The target is a peptidase A2 domain-containing protein from Bacteria division TA06, possibly just one domain of it. The site is a surface built mostly from beta strands, and the binder is a helical miniprotein of 76 residues.

Target sequence: MKIKGYFHWDGSACLDVMVELPETRVRRAVSFVVDTGVLRTIISERDALKLGVEFESIARMEEGMLGIGGFADTYYVEDAILSFFSEEHRRYEERLDRIFISRQADLPDEIKNQIPSLLGRDVINKMALVVDKRRELVALTDEALDI

Starting binder: EITIDTLMDIIREMIDDMDDEDDEDVEALQQILEYLENRNHDDAMDAFAEYMGDDDDELFFKIFSLLQELRRNERR

This is the structural model for those sequences.
Amino acid sequence: MKIKGYFHWDGSACLDVMVELPETRVRRAVSFVVDTGVLRTIISERDALKLGVEFESIARMEEGMLGIGGFADTYYVEDAILSFFSEEHRRYEERLDRIFISRQADLPDEIKNQIPSLLGRDVINKMALVVDKRRELVALTDEALDI
Amino acid sequence: EITIDTLMDIIREMIDDMDDEDDEDVEALQQILEYLENRNHDDAMDAFAEYMGDDDDELFFKIFSLLQELRRNERR
């Protein structure tokens, strides 16, 4: 099984993932930046709004996360379903007991709309990650690598 | 190999094969076609994700994979 991604114009390795939040009963495609530096997968404010999140109705963490652009208010919902589609047109499903959501309420919308969702080690470590700019290759795979 | 035109033809064929009882499905697929005609690949992908639901149909997975490829090519 091989799930292909792409490089964003800024060089970020990205994957398109179908995200379903049972809390909102909404399913949408989300483009994640693959980030091995982050433990937990986190949905950006922009993408959370697409997923039907109402921040006043979901749980908020007492401590925010320090990140690029300063502190972000961090929220979460229980249960998230992430679906990946392989080159062989097979569905791989990953369920997260909890998914985190960042909010940058103090930023203008045009800046907030540029902040991506991050795919963290809680998902990445389930498979082998390949990031090879020379080959224009981003992939998650369970196949043997010829390194 | 699969173009936007080929993808749209696949969706049109799905619509043509539907019964009168499938009015909601026809409307959903027509919305997806409209997004594709306007090159709004993000909304087309979102609309199809909602349409396919939990179905394990190989054709739906293929359509979704092609939408991902179009979105990837646009974001380069």

Every structure and binding effect here is a model prediction, not an experimental finding. Each variant is made from the current lead, the best design so far. Mutations are always in the binder, and the residues they contact are the target's.

## Variant 1: M45T and R72G

Problem: M45 sits in helix 3 and R72 in helix 4. The starting design has no reliable pose, so neither has known contacts. How does the M45T, R72G variant compare?

Solution: It is predicted to bind more weakly. It also lacks a reliable pose, leaving no contacts to explain why.

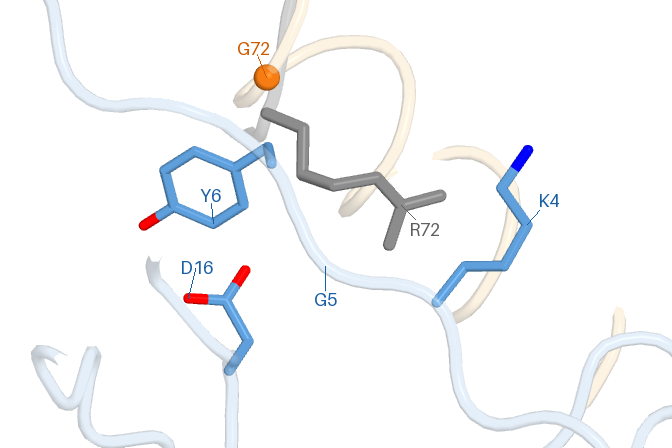
R72G near target K4, G5, Y6 and D16, with the old side chain gray, the new one orange and target residues blue. These views use one predicted model apiece and draw its polar contacts as dashes; the discussion ignores those that don't recur across predictions.

## Variant 2: D16A

Problem: The binder's D16, in helix 1, has no known partner. Does D16A improve predicted affinity?

Solution: No, predicted affinity is about equal. The pose remains uncertain, and the starting design stays in the lead.

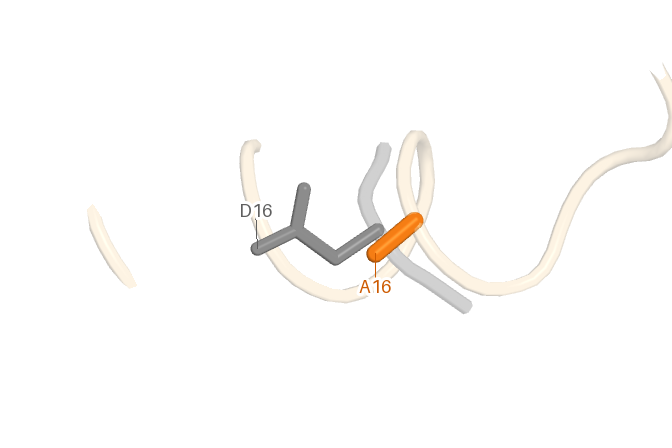
The binder's D16A, with no target residue close enough to draw.

## Variant 3: F64M

Problem: F64, in helix 4, has no known contacts either. If built, would F64M be expected to beat the current lead?

Solution: Most likely, yes, and it becomes the lead. A pose emerges with M64 against F85. Flexible methionine may fit this hydrophobic patch better than a rigid ring.

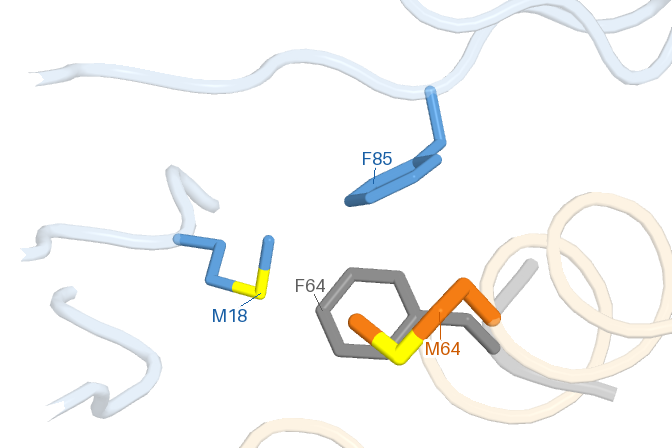
F64M beside target M18 and F85.

## Variant 4: M52K and S65L

Problem: M52, in helix 3, rests on F85, while S65, in helix 4, hydrogen-bonds to the S86 backbone. With M52K and S65L, is predicted binding tightened or loosened?

Solution: Greatly loosened, the model suggests, and the pose becomes uncertain. A charge beside F85 or extra bulk at 65 could be responsible.

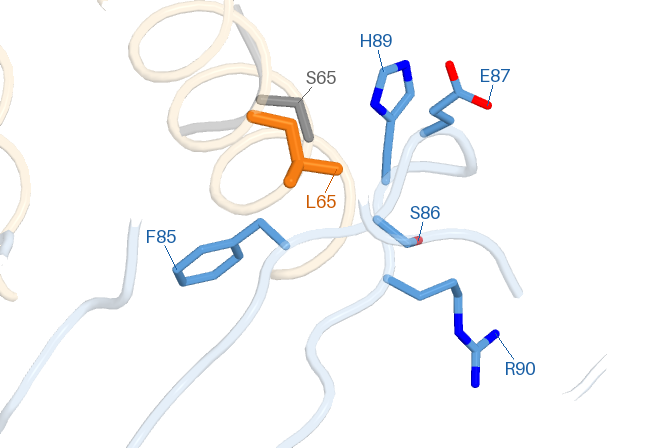
S65L laid onto the earlier pose, near target F85, S86, E87, H89 and R90.

## Variant 5: S65V, Q68R and R75F

Problem: Along helix 4, S65 bonds to the S86 backbone, Q68 touches target D16 and F85, and R75 lies on Y6. Would S65V, Q68R and R75F raise or lower predicted binding?

Solution: They are predicted to lower it sharply. No clear pose survives. Branched valine cannot make serine's hydrogen bond and arginine may crowd position 68, but the three effects cannot be separated.

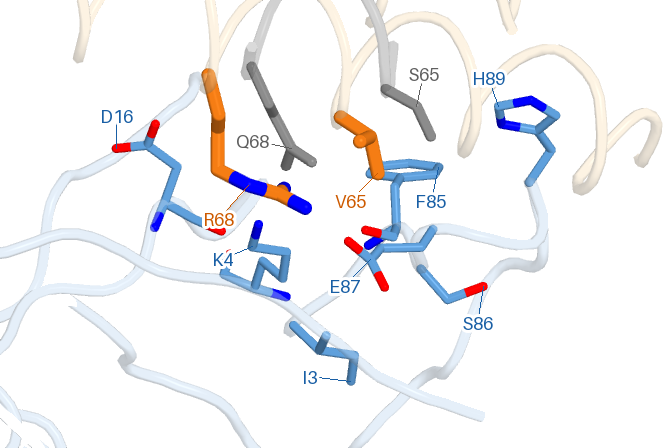
Q68R and S65V laid onto the earlier pose, near target D16, F85, S86 and H89.

## Variant 6: R72G

Problem: R72 now lies across K4, G5 and Y6. How does R72G alone compare with the current lead?

Solution: It is predicted to bind far more weakly, with no dependable pose. Glycine offers no side chain for packing and may also loosen helix 4.

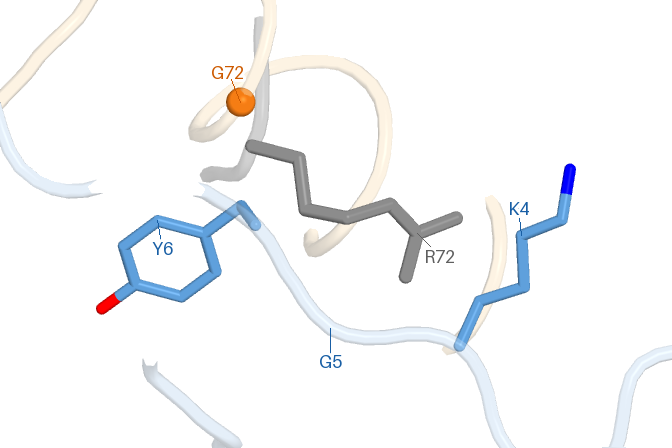
R72G beside target K4, G5 and Y6.

## Variant 7: D54G and E58P

Problem: Loop residue D54 grazes R27 and R91, and E58, in helix 4, has no lasting contact. Do D54G and E58P improve computed affinity?

Solution: No, computed affinity is about equal, so neither is kept. G54 grazes the same arginines, P58 stays clear, and H89 trades binder F61 for S65. Both positions seem peripheral.

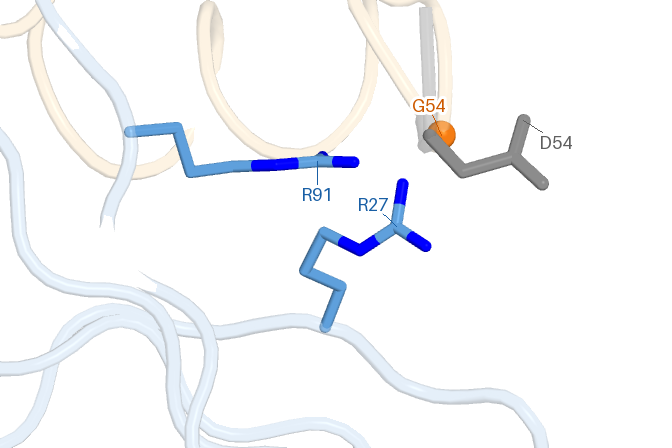
D54G near target R27 and R91.

## Variant 8: S65N

Problem: S65 hydrogen-bonds to the S86 backbone. Would S65N alone be expected to beat the current lead?

Solution: Probably not; it is predicted to fall far short, and its pose is unresolved. Asparagine is polar too, so together with the leucine and valine variants, this suggests a shortage of room.

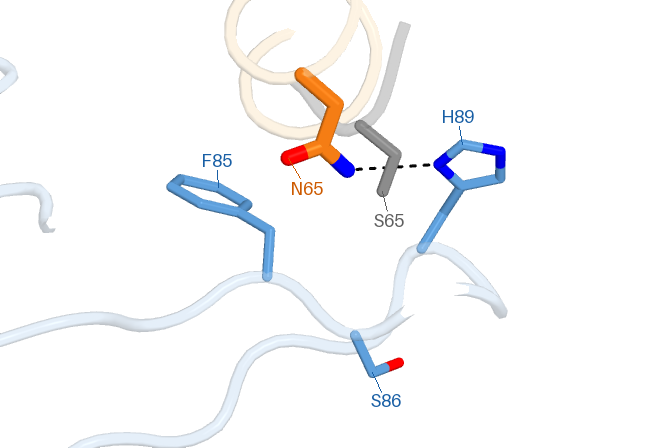
S65N beside target F85, S86 and H89.

## Variant 9: M52N

Problem: M52 leans against F85. With M52N, is modelled binding tightened or loosened?

Solution: Loosened, in the model, with no trustworthy pose. Polar asparagine, like lysine earlier, is probably a poor partner for the aromatic ring.

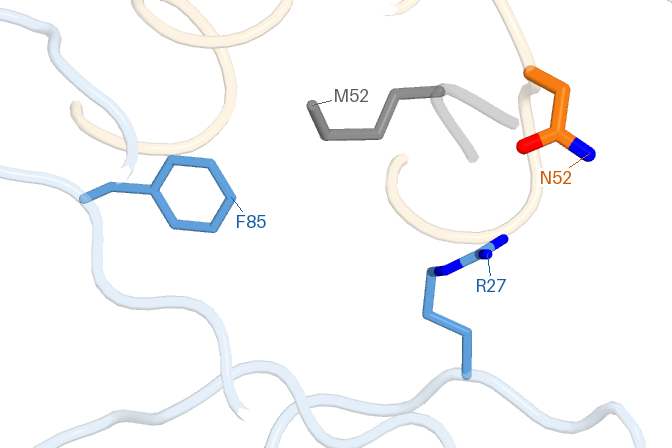
M52N laid onto the earlier pose, near target R27 and F85.

## Variant 10: E50Q and R76Q

Problem: E50, in helix 3, forms a salt bridge with R28, while terminal R76 has no consistent partner. Would E50Q and R76Q raise or lower predicted binding?

Solution: They are expected to raise it, and both enter the lead. Q50 hydrogen-bonds to R28 and the R27 backbone, and Q76 settles on Y6. Glutamine can donate hydrogen bonds as well as accept them, which suits a strand edge, though either mutation could supply the gain.

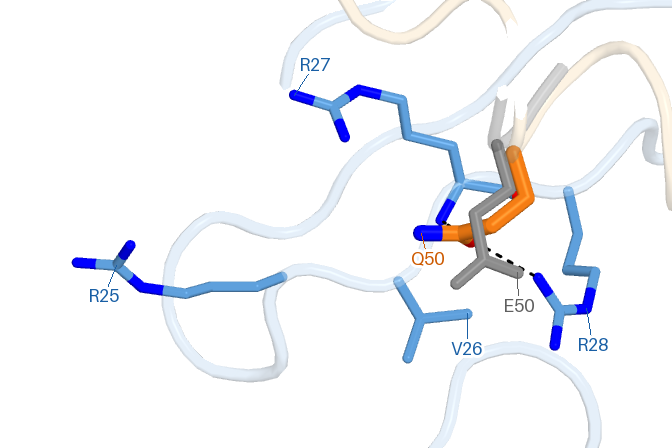
E50Q beside target R25, V26, R27 and R28.

## Variant 11: D56N

Problem: Loop residue D56 only brushes R91. How does D56N compare with the current lead?

Solution: It is expected to bind more weakly. N56 still brushes R91. Binder G53 and D54 engage R27, but D54 nears the like-charged E20, M52 leaves F85 and F61 leaves R90. Negative charge at 56 may help position the loop.

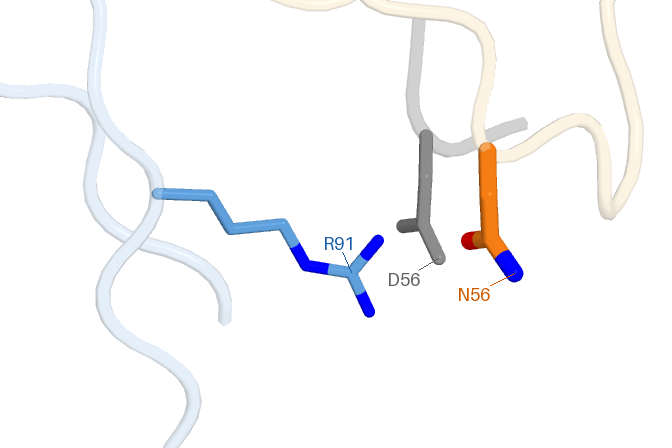
D56N near target R91.

## Variant 12: M45T, D54G and F61V

Problem: M45 rests on A29, D54 grazes R27 and R91, and F61, in helix 4, contacts F85, R90 and R91. Do M45T, D54G and F61V improve predicted affinity?

Solution: Yes, predicted affinity is better, and all three are kept. V61 holds the same partners, G54 still grazes its arginines, and T45 hardly reaches A29. Binder A49 gains R27 and L66 gains H89, while M52 leaves F85 and S65 loses its S86 bond. Smaller side chains may let the helices reseat, but no single mutation can take the credit.

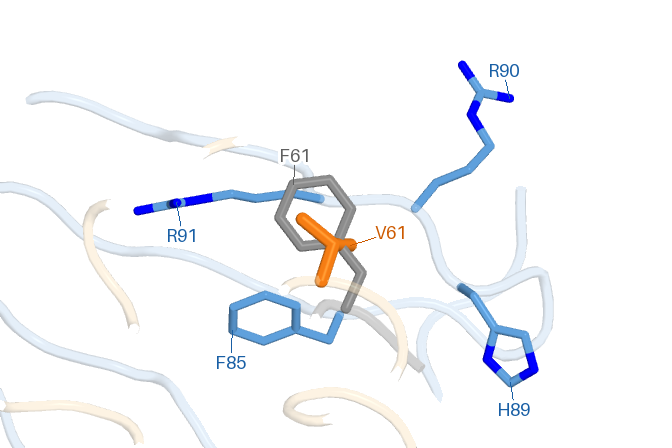
F61V among target F85, H89, R90 and R91.

## Variant 13: Q50K

Problem: Q50 now touches V26 and hydrogen-bonds to R28 and the backbones of R25 and R27. Would Q50K be expected to beat the current lead?

Solution: Probably not; it is predicted to fall far short. The lysine only skims R27. Binder D46 swaps A29 and the target's K50 for R28, and A49 loses R27, though F60 gains M18 and R27. Lysine cannot reproduce the amide's bonding and is probably repelled by the arginines.

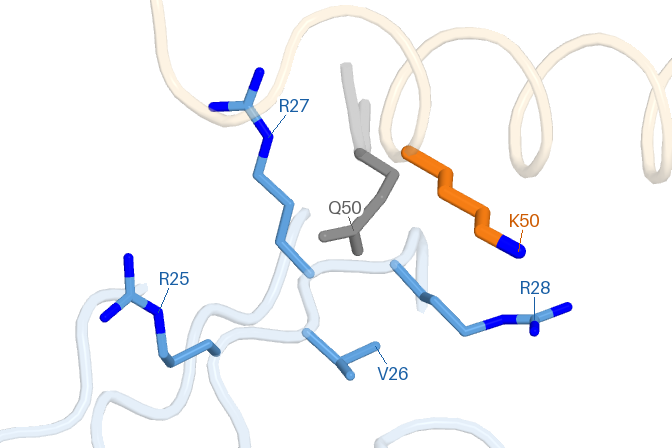
Q50K beside target R25, V26, R27 and R28.

## Variant 14: D56N and R72G

Problem: D56 now forms a salt bridge with R91, and R72 covers K4 and G5. With D56N and R72G, is predicted binding tightened or loosened?

Solution: Loosened, by the model's account. N56 makes only a hydrogen bond to R91, and G72 scarcely reaches Y6 and target D16. Each mutation hurt alone earlier, so both may contribute.

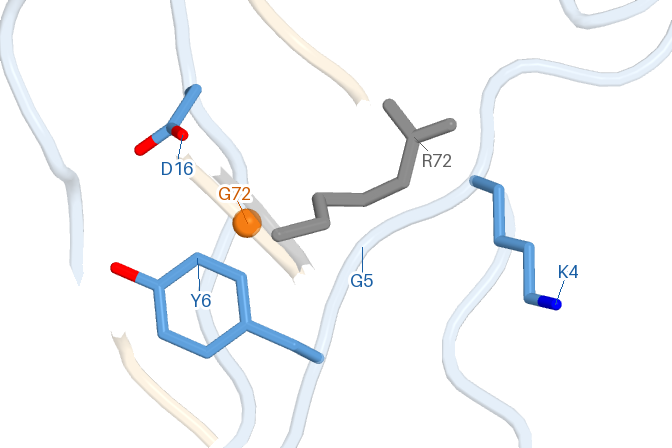
R72G near target K4, G5, Y6 and D16.

## Variant 15: R72A

Problem: R72 lies against K4 and G5. Would R72A raise or lower predicted binding?

Solution: Neither; it is expected to leave binding about the same, so the lead stands. A72 rests on Y6. Binder F60 gains M18 and F85, V61 trades R91 for H89, and L66 leaves H89. Arginine's charge seems dispensable; unlike glycine, alanine may preserve enough packing and helix stability.

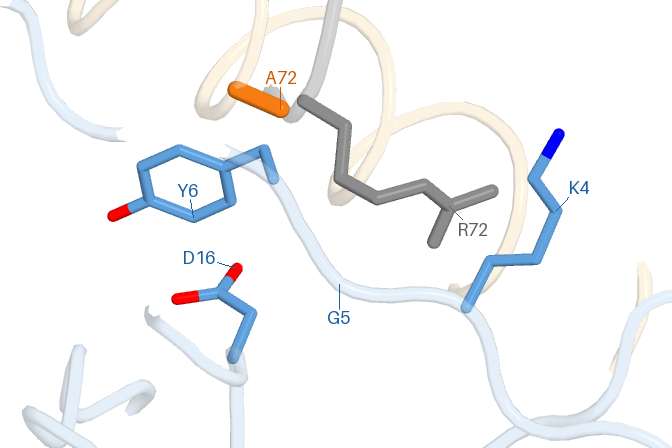
R72A near target K4, G5, Y6 and D16.

## Variant 16: S65A, Q68S and R72L

Problem: S65 touches and hydrogen-bonds to H89, Q68 lightly contacts target D16, V17, M18 and F85, and R72 covers K4 and G5. How does the S65A, Q68S, R72L variant compare?

Solution: It is predicted to bind more weakly. A65 touches H89 without the bond, S68 grazes only F85, and L72 spans K4, G5 and Y6. Binder R75 pairs with target D16, and R28 trades Q50 for D46, which leaves the target's K50. Lost hydrogen bonds may outweigh the gains.

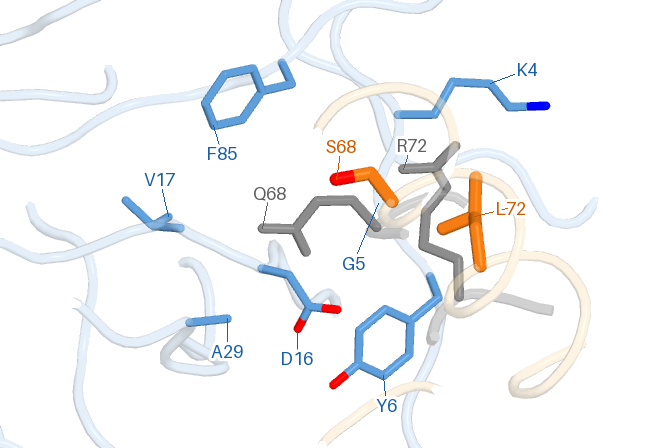
R72L and Q68S near target K4, G5, Y6, D16 and F85.

## Variant 17: Q68K

Problem: Q68 sits loosely beside target D16, V17, M18 and F85. Does Q68K improve computed affinity?

Solution: No, predicted affinity is far poorer, and the pose becomes uncertain. Despite the nearby aspartate, a long, charged side chain may fit badly in this mostly hydrophobic spot, consistent with the earlier arginine variant.

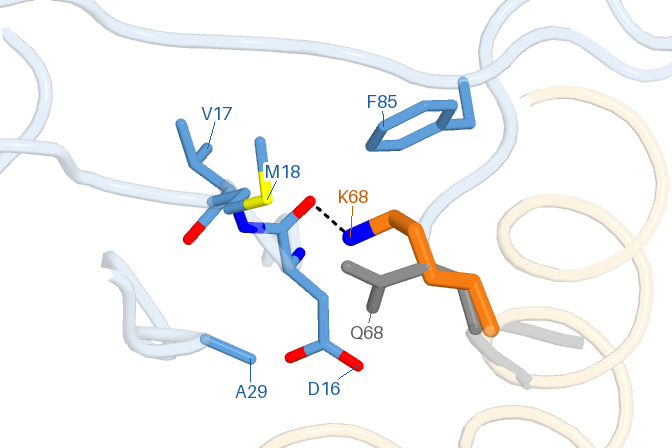
Q68K near target D16, V17, M18, A29 and F85.

## Variant 18: H41T

Problem: H41, in helix 3, makes no lasting target contact. Would H41T be expected to beat the current lead?

Solution: Most likely, yes, and it is kept. T41 also stays clear of the target, but M52 returns to F85. Any effect is presumably indirect; the contacts at 41 do not explain it.

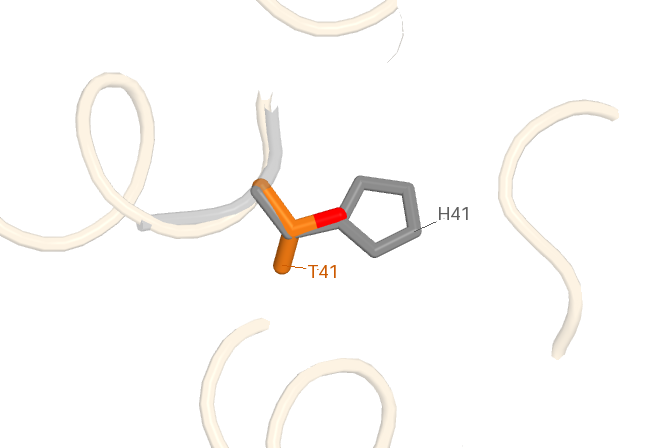
H41T, with no target residue close enough to draw.

## What the predictions favor

The best design carries H41T, M45T, E50Q, D54G, F61V, F64M and R76Q. It has a confident modelled interface and is predicted to bind far better than the start.

Final binder: EITIDTLMDIIREMIDDMDDEDDEDVEALQQILEYLENRNTDDATDAFAQYMGGDDDELFVKIMSLLQELRRNERQ

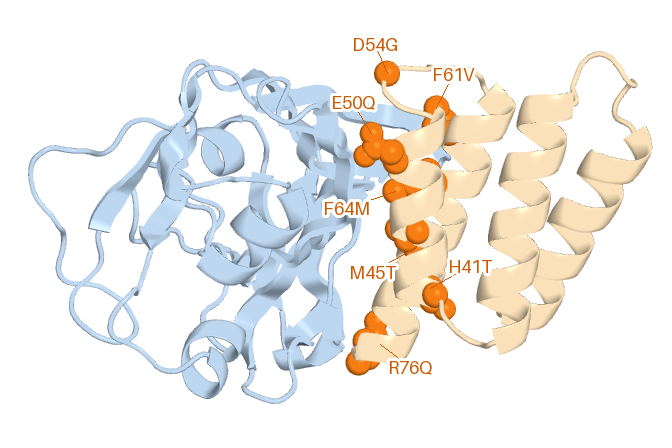
The final complex, with the target pale blue, the binder pale orange and changed side chains as orange spheres.

The predictions favor hydrophobic side chains around target F85 and M18: methionine at binder positions 64 and 52, with valine at 61 and alanine at 49 alongside.

Polar contacts surround this patch. Glutamine at 50 bonds to the target's R25 to R28 strand, while aspartate at 56 pairs with R91. A small serine at 65 suits H89. Binder D46 and R71 form salt bridges with target K50 and D16, respectively, though neither is mutated here. Binder residues 72, 75 and 76 cover target K4 to Y6, with alanine tolerated at 72.

The models argue against lysine at 50 or 68, asparagine at 52 or 56, bulkier side chains at 65 and glycine at 72.